# Swapping residues in a nanobody against a Herbaspirillum WGR domain-containing protein

Target, from the Herbaspirillum WGR domain-containing protein: MKKIEFNGYLIVYLTDNLFGRWRGSFAVLKNRAEVSRGSLPLQARSAEDAESELLAAAKRCMAHPLAA

Starting nanobody: EVQLVESGGGLVQPGRSLTLSCAASGFIDDIDLIGWYRQAPGKQRELVAAIQDGEPFYADSVKGRFTISRDNAKNSIYLQMNSLRPEDTALYYCALRLFQLLRGSVELKTYWGQGTQVTVSS

Predicted starting complex, target first:
Amino acid sequence: MKKIEFNGYLIVYLTDNLFGRWRGSFAVLKNRAEVSRGSLPLQARSAEDAESELLAAAKRCMAHPLAA
Amino acid sequence: EVQLVESGGGLVQPGRSLTLSCAASGFIDDIDLIGWYRQAPGKQRELVAAIQDGEPFYADSVKGRFTISRDNAKNSIYLQMNSLRPEDTALYYCALRLFQLLRGSVELKTYWGQGTQVTVSS
């Protein structure tokens, strides 16, 4: 399990290989509160690519309105 | 603190069925993964079946014979094992992986039961 900070969010994430299928789980927090979580299948064929794919998905779930 | 207690193991003849149960208690928040694992003598513990995001997953060796399910009202997890074979002989464990609040962060933590023995022999 890994954690990173990105644009004021904390992302906690993990990848699994479940019977040959890569999957990922994540939670996204801001101000010590969970703002999103999820799990999804990943298309990657390696652990490294799986983590990159999962992190991209988690960043999409950080979305807040970009309007001022 | 989460506690898991497995039951339903036993000695059965090949071709018979068993249902394993896992009772979960304690403070349970946001389950990420539910799993049944097994460990045969001299082998590493291996995942047999899992539920993640409501979807079941099975090892090839048990697909079509085993069914994982969950009863949220009873905080219980089941493994229906049909057409049992001698190679299914193992100590079976249930596991829960949770998102857990710790020091102002969310952690992924896995809890394990004590195991229940399944022996398939003539």

The site is a face of β-strands, where the target's hydrophobic V12, L14, L18 and nearby F19 lie among D16, S25 and basic K3, R21, R23 and R37. The binder's CDR1 starts by R37, CDR2 covers the stretch from L18 to S25, and CDR3 reaches across L14 to K3.

Numbering is sequential along each chain and follows no antibody scheme. All structures and binding effects here are computed, not measured. Each round modifies the baseline, the best design so far.

## CDR3 and CDR2 on the strands

Round 1. Versus the starting design, the I34->L + L108->V variant is predicted to be the stronger binder. CDR1 position 34 has no lasting contact either way, and in CDR3 the smaller V108 still rests on target M1 and L14. Binder F99 shifts its packing from target A27 and R37 to L14 and gains a backbone hydrogen bond to R37, so CDR3 may sit better. Both swaps carry forward.

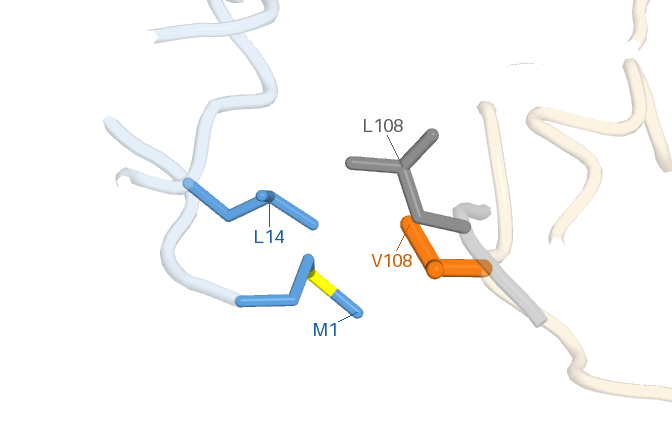
L108->V by target M1 and L14, with the old side chain gray, the new one orange and target residues blue. Dashes in these pictures mark polar contacts in a single prediction; only those that persist from model to model count as bonds in the text.

Round 2. What F57->M + F99->L does to modelled binding is strengthen it. In CDR2, M57 keeps target L18, F19 and R23 but leaves R21. In CDR3, L99 keeps the backbone bond to target R37 but gives up L14, S25 and F26. These losses do not explain the gain. Both swaps join the baseline.

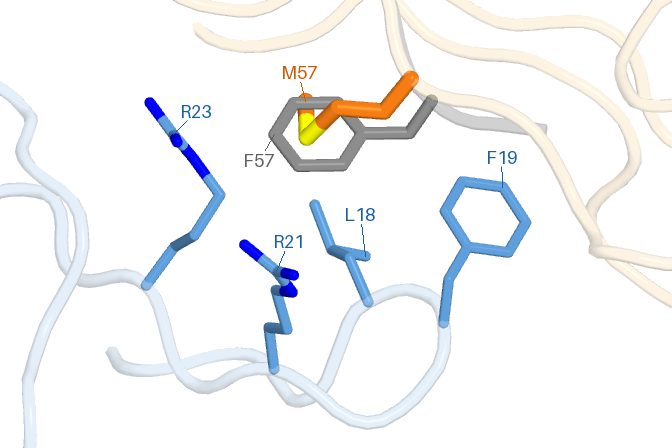
F57->M by target L18, F19, R21 and R23.

Round 3. There is reason to expect that D53->P + R97->G makes binding far weaker. The variant cannot be placed reliably on the target. In the baseline, CDR2's D53 only grazes target S39, whereas CDR3's R97 lies on L14 and forms a salt bridge with D16. Glycine can do neither, and proline may distort CDR2. The baseline stands.

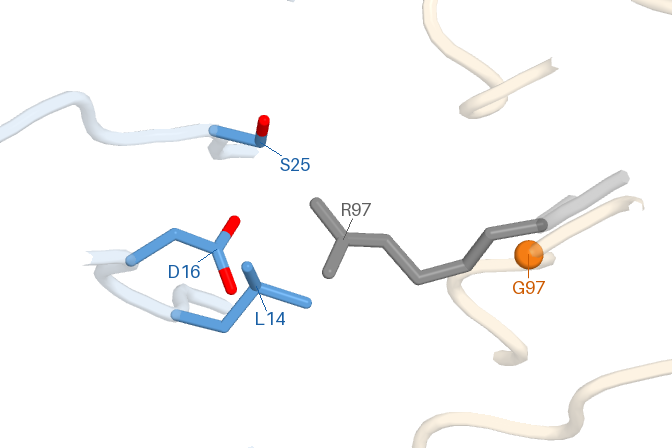
R97->G, overlaid on the baseline pose, by target L14, D16 and S25.

## Around the target's arginines

Round 4. Consider D30->K + Q52->L: predicted affinity falls sharply. CDR1's K30 gains a salt bridge to target E34 but puts a positive charge beside R37. CDR2's L52 touches target L18 and R23, yet cannot make glutamine's hydrogen bonds to R23 and S25. Repulsion and lost bonding could both contribute.

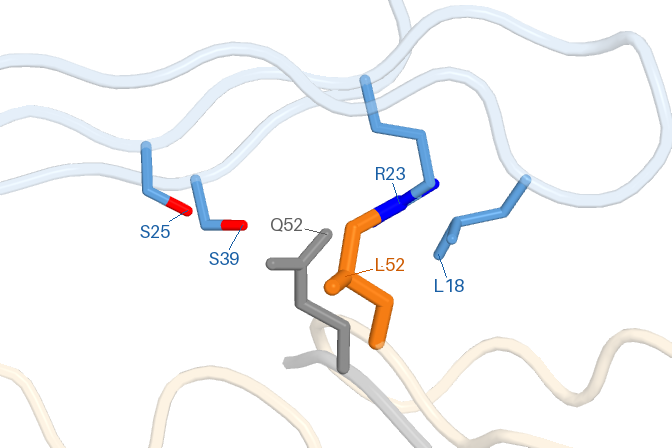
Q52->L by target L18, R23, S25 and S39.

Round 5. For M57->Y + R103->V, the computed call is worse. Y57 reaches target R21 and hydrogen-bonds to R23, but binder E55 loses its salt bridge to that same R23, perhaps a poor trade. CDR3 position 103 only skims target R32 with either side chain.

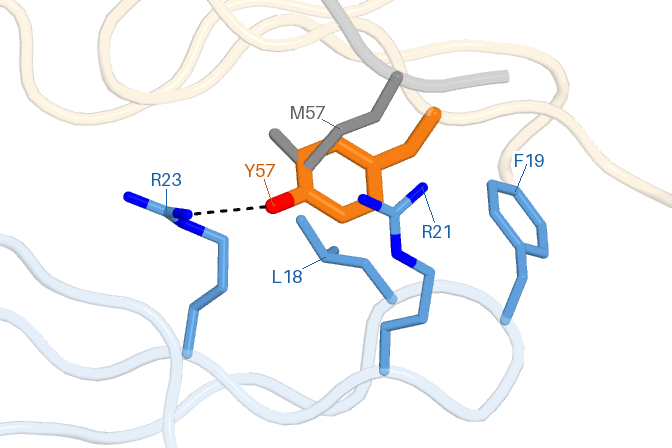
M57->Y by target L18, F19, R21 and R23.

Round 6. Against the baseline, D30->R + L99->N is predicted to give a much weaker binder. No dependable binding geometry emerges. Both original residues contact target R37, which an arginine at 30 might repel, while asparagine at 99 would bring a polar group near hydrophobic target L14.

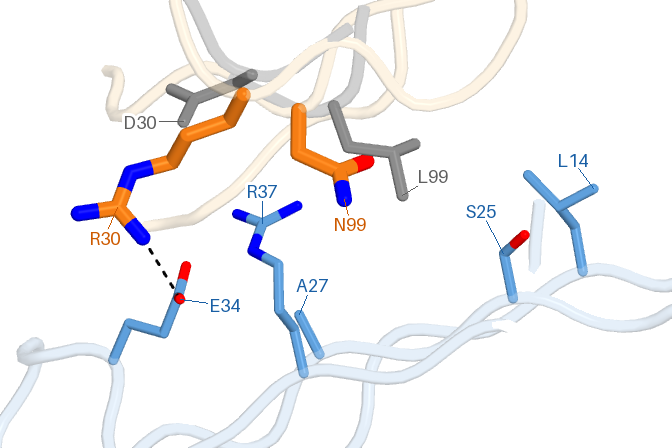
D30->R + L99->N with target L14, S25, A27, E34 and R37.

Round 7. The expected effect of D30->T + R97->T is to weaken binding. Neither threonine holds a contact, so their predecessors' packing on target R37 and L14 goes, along with the bridge to D16. Threonine is probably too short to stand in for R97, and it lacks the charge.

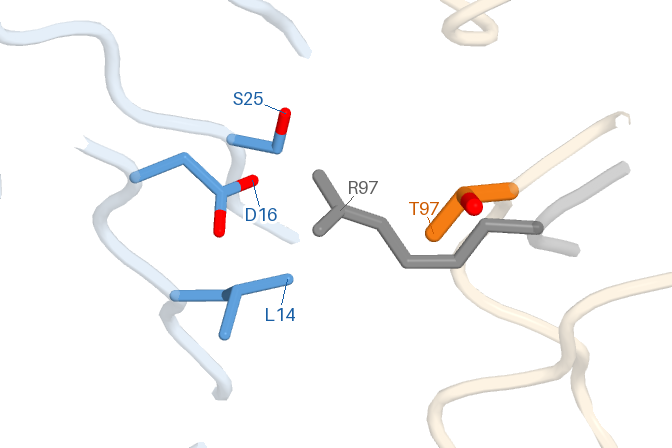
R97->T by target L14, D16 and S25.

## The edges of the site

Round 8. Modelling suggests that A59->V + V106->Q makes binding much weaker. CDR2's V59 still meets target F19. CDR3's Q106 keeps target V12 and adds a backbone bond to K3, but leaves L29. Binder L99 and S105 also lose their hydrogen bonds to the target, so a polar residue on this hydrophobic patch may unsettle the loop.

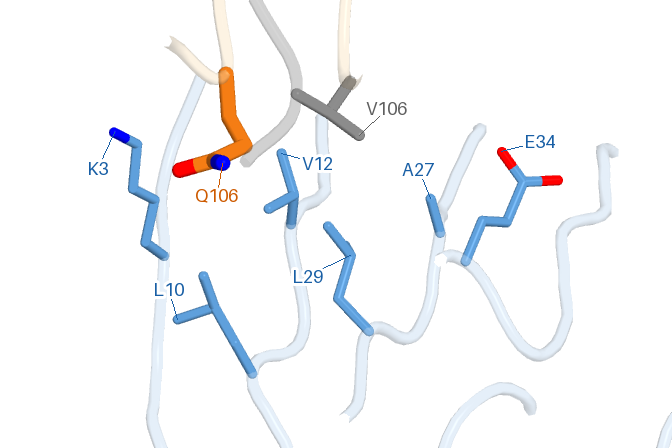
V106->Q by target K3, V12, A27 and L29.

Round 9. Take D30->W + Y58->L: computed affinity is lowered. W30 adds packing on target A27, while CDR2 position 58 stays at the fringe of target F19. Binder Q52 loses its bond to target S25, and binder E55 its bridge to R23. The added bulk apparently does not repay those polar contacts.

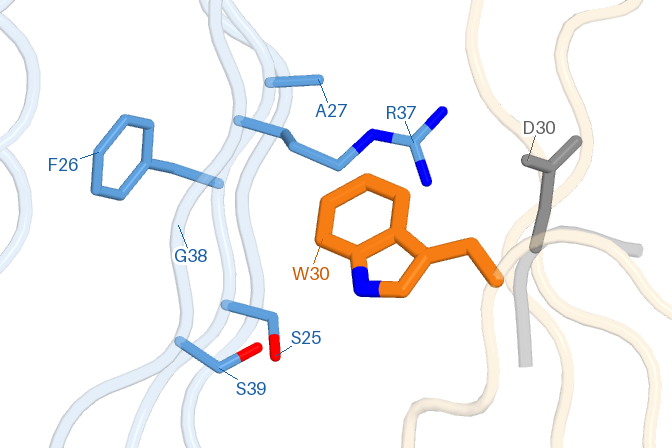
D30->W by target A27, R37 and their neighbours.

## The centre, near target L14 and S25

Round 10. For R97->W + V108->A, the predicted call is far worse. W97 spreads over target L14, R23 and S25 but cannot form the salt bridge with D16, and A108 nearly lets go of target M1. Binder D32 and Q52 both lose hydrogen bonds to target S25, possibly crowded out by the large ring.

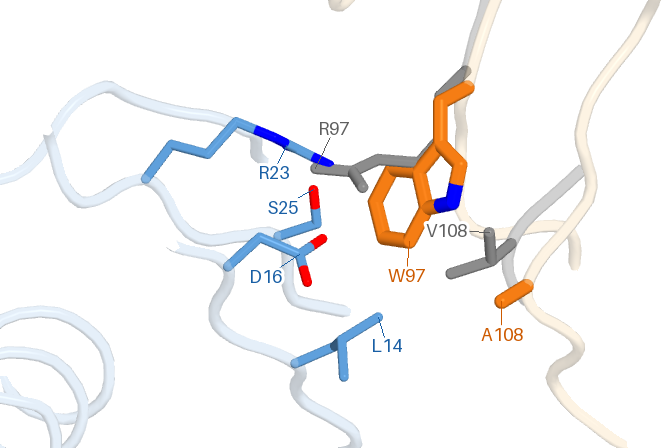
R97->W + V108->A, with the old binder overlaid on the new pose, by target L14, D16, R23 and S25.

Round 11. Versus the baseline, the D32->P + R103->T variant is expected to be the weaker binder. In CDR1, P32 drops the hydrogen bond to target S25, while T103 remains marginal at target R32. Proline's constraint on the backbone may matter more than the missing bond.

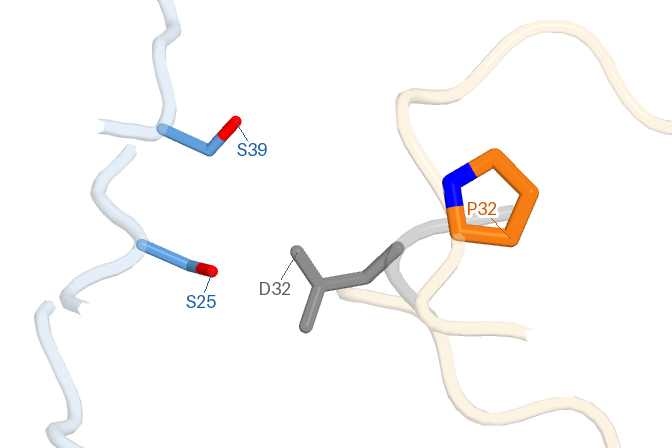
D32->P by target S25 and S39.

Round 12. What M57->G + R97->W does to predicted binding is weaken it greatly. The variant's position on the target is uncertain. Glycine removes the side chain that covers target L18, F19 and R23, and tryptophan removes the charge facing D16, plausibly loosening both CDR2 and CDR3.

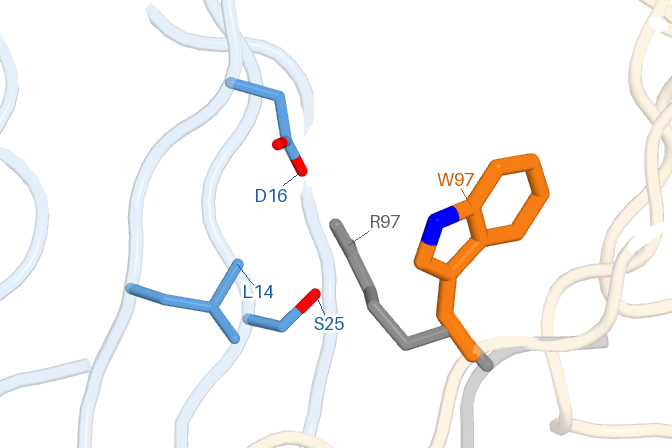
R97->W, overlaid on the baseline pose, by target L14, D16 and S25.

Round 13. There is reason to expect weaker binding from Q52->Y + M57->F. Y52 hydrogen-bonds to target G24 and S25 but no longer to R23, and F57 adds target R21. Binder R97 slips off target L14. With gains and losses mixed, the contacts offer no clear cause.

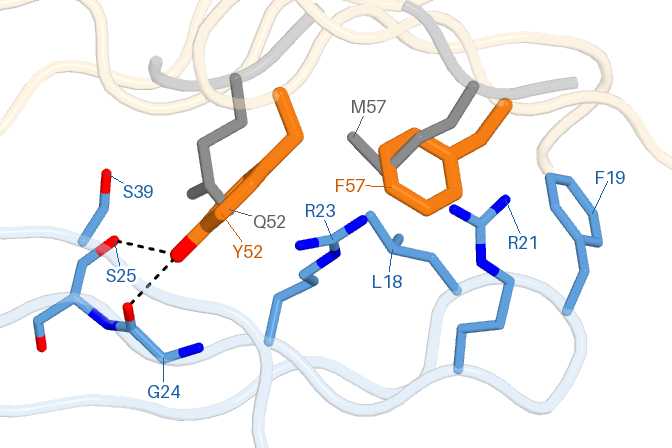
Q52->Y + M57->F by target L18, F19, R21, R23, G24, S25 and S39.

Round 14. Consider D32->L + E107->L: modelled affinity drops steeply. L32 brushes target L14 and S25 without a hydrogen bond, and CDR3 position 107 loses its faint touch on target M1. Binder Q52 parts from target S25 and S39, and binder E55 from R23, suggesting that leucine at 32 may displace CDR2.

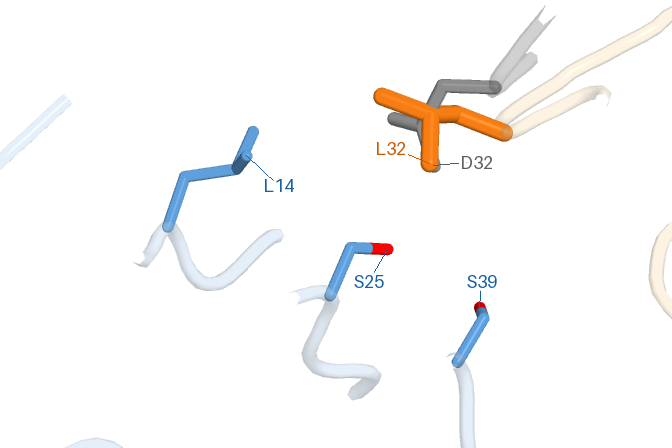
D32->L by target L14, S25 and S39.

## The CDR3 tip and the flanking loops

Round 15. For G104->Q + S105->W, the computed call is worse. At the CDR3 tip, Q104 settles against target R32, but W105 loses serine's hydrogen bond to target K3 and finds no replacement. Losing glycine's flexibility may also hurt. The baseline is still the design from round 2.

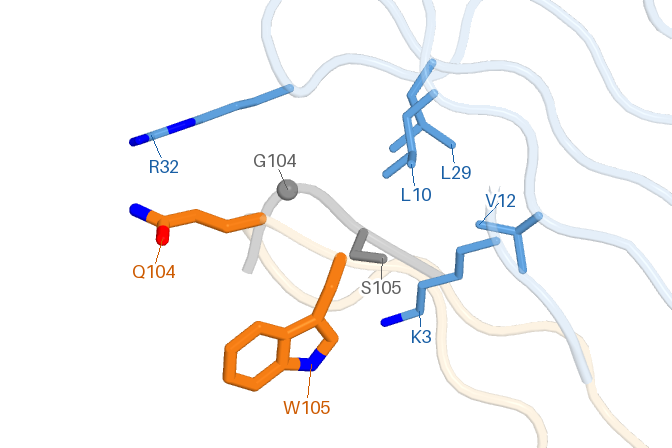
G104->Q + S105->W by target K3, L10, V12, L29 and R32.

Round 16. Versus the baseline, D32->A + M57->F is predicted to give the stronger binder. A32 gives up the bond to target S25, and F57 regains target R21. In CDR1, D29 now forms a salt bridge with target R37, and I31 lies against R37 and G38. A small residue at 32 may let that loop settle closer, though neither swap is tested alone. Both carry forward.

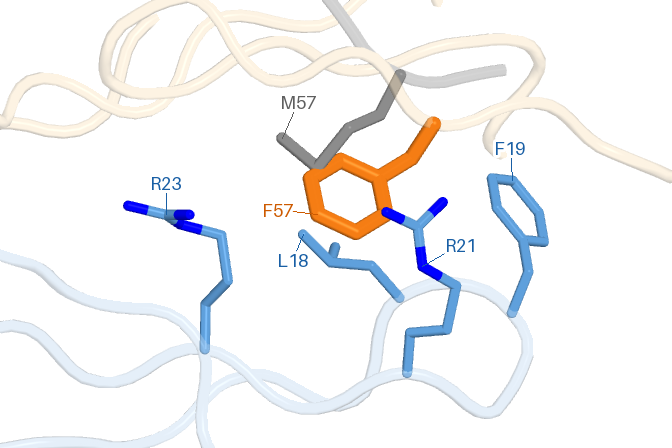
M57->F by target L18, F19, R21 and R23.

Round 17. The expectation is that D29->E + Y58->F makes binding neither clearly stronger nor weaker. E29 keeps the bridge to target R37 and adds some packing there, while F58 hardly reaches target F19. Both swaps conserve the chemistry, which may be why little changes. Neither is kept.

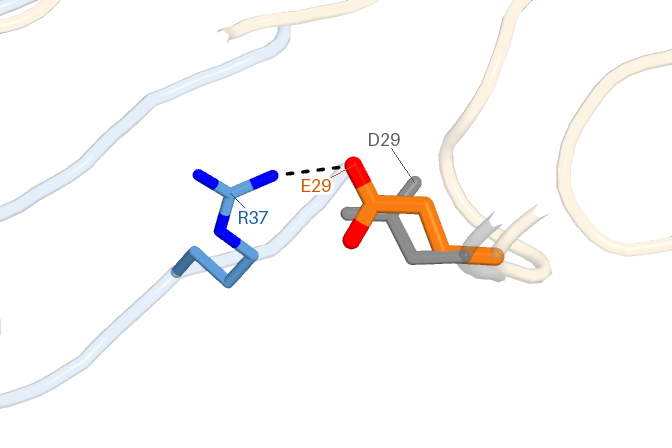
D29->E by target R37.

Round 18. Take F57->Y + L99->F: predicted affinity stays about level. Y57 adds a hydrogen bond to target R23. In this baseline L99 already covers target L14, S25 and F26, and F99 extends to V12 and A27. The extra contacts bring no evident benefit, and the baseline stands.

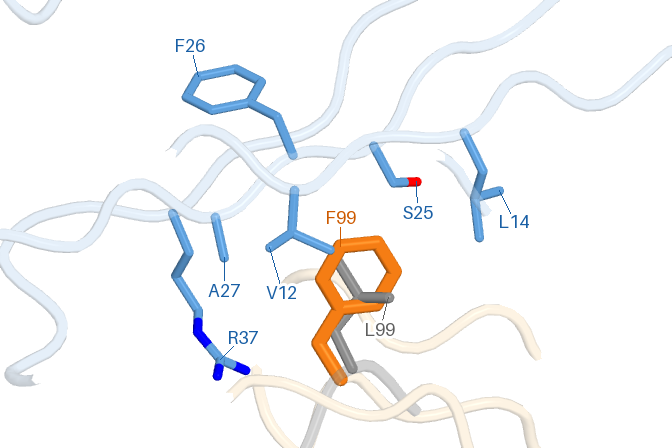
L99->F by target V12, L14, S25, F26, A27 and R37.

## The whole interface

The best design comes from round 16. It carries D32->A + I34->L + F99->L + L108->V, with position 57 back at phenylalanine, and is predicted to bind far better than the start.

Final nanobody: EVQLVESGGGLVQPGRSLTLSCAASGFIDDIALLGWYRQAPGKQRELVAAIQDGEPFYADSVKGRFTISRDNAKNSIYLQMNSLRPEDTALYYCALRLLQLLRGSVEVKTYWGQGTQVTVSS

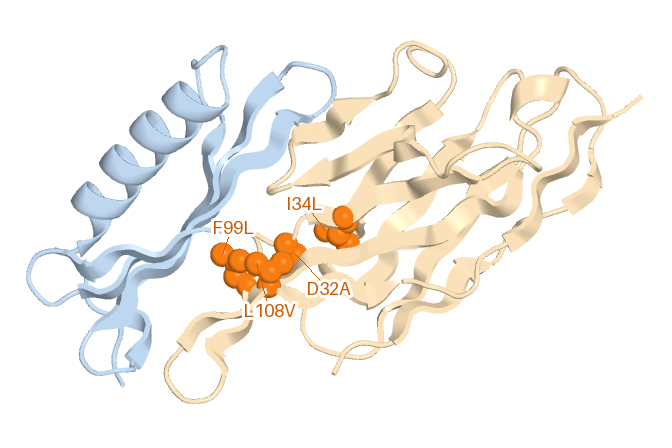
The final complex, with the target pale blue, the binder pale orange and side chains that differ from the start as orange spheres.

The predictions favor a binder that matches this face's charges and covers its hydrophobic patches. At the centre, that means arginine at 97 for target D16 and L14, and glutamine at 52 to hydrogen-bond with target R23 and S25. Around them, acidic residues meet basic ones: binder D29 or E29 pairs with target R37, binder E55 with R21 and R23, and binder E107 with K3.

Binder position 57 suits a sizeable, largely hydrophobic side chain such as phenylalanine over target L18 and F19, and 99 accepts leucine or phenylalanine. Valines at 106 and 108 cover target V12, L29 and M1, while serine at 105 bonds to target K3. Alanine serves at 32 without any lasting contact.

Because the swaps come in pairs, blame for any one is tentative. Still, the predictions disfavor every variant that replaces binder R97, Q52 or D30, as well as those with proline or leucine at 32, glycine at 57, tryptophan at 105 or glutamine at 106. Added bulk and extra contacts do not reliably improve predicted binding, especially where existing hydrogen bonds and salt bridges are lost.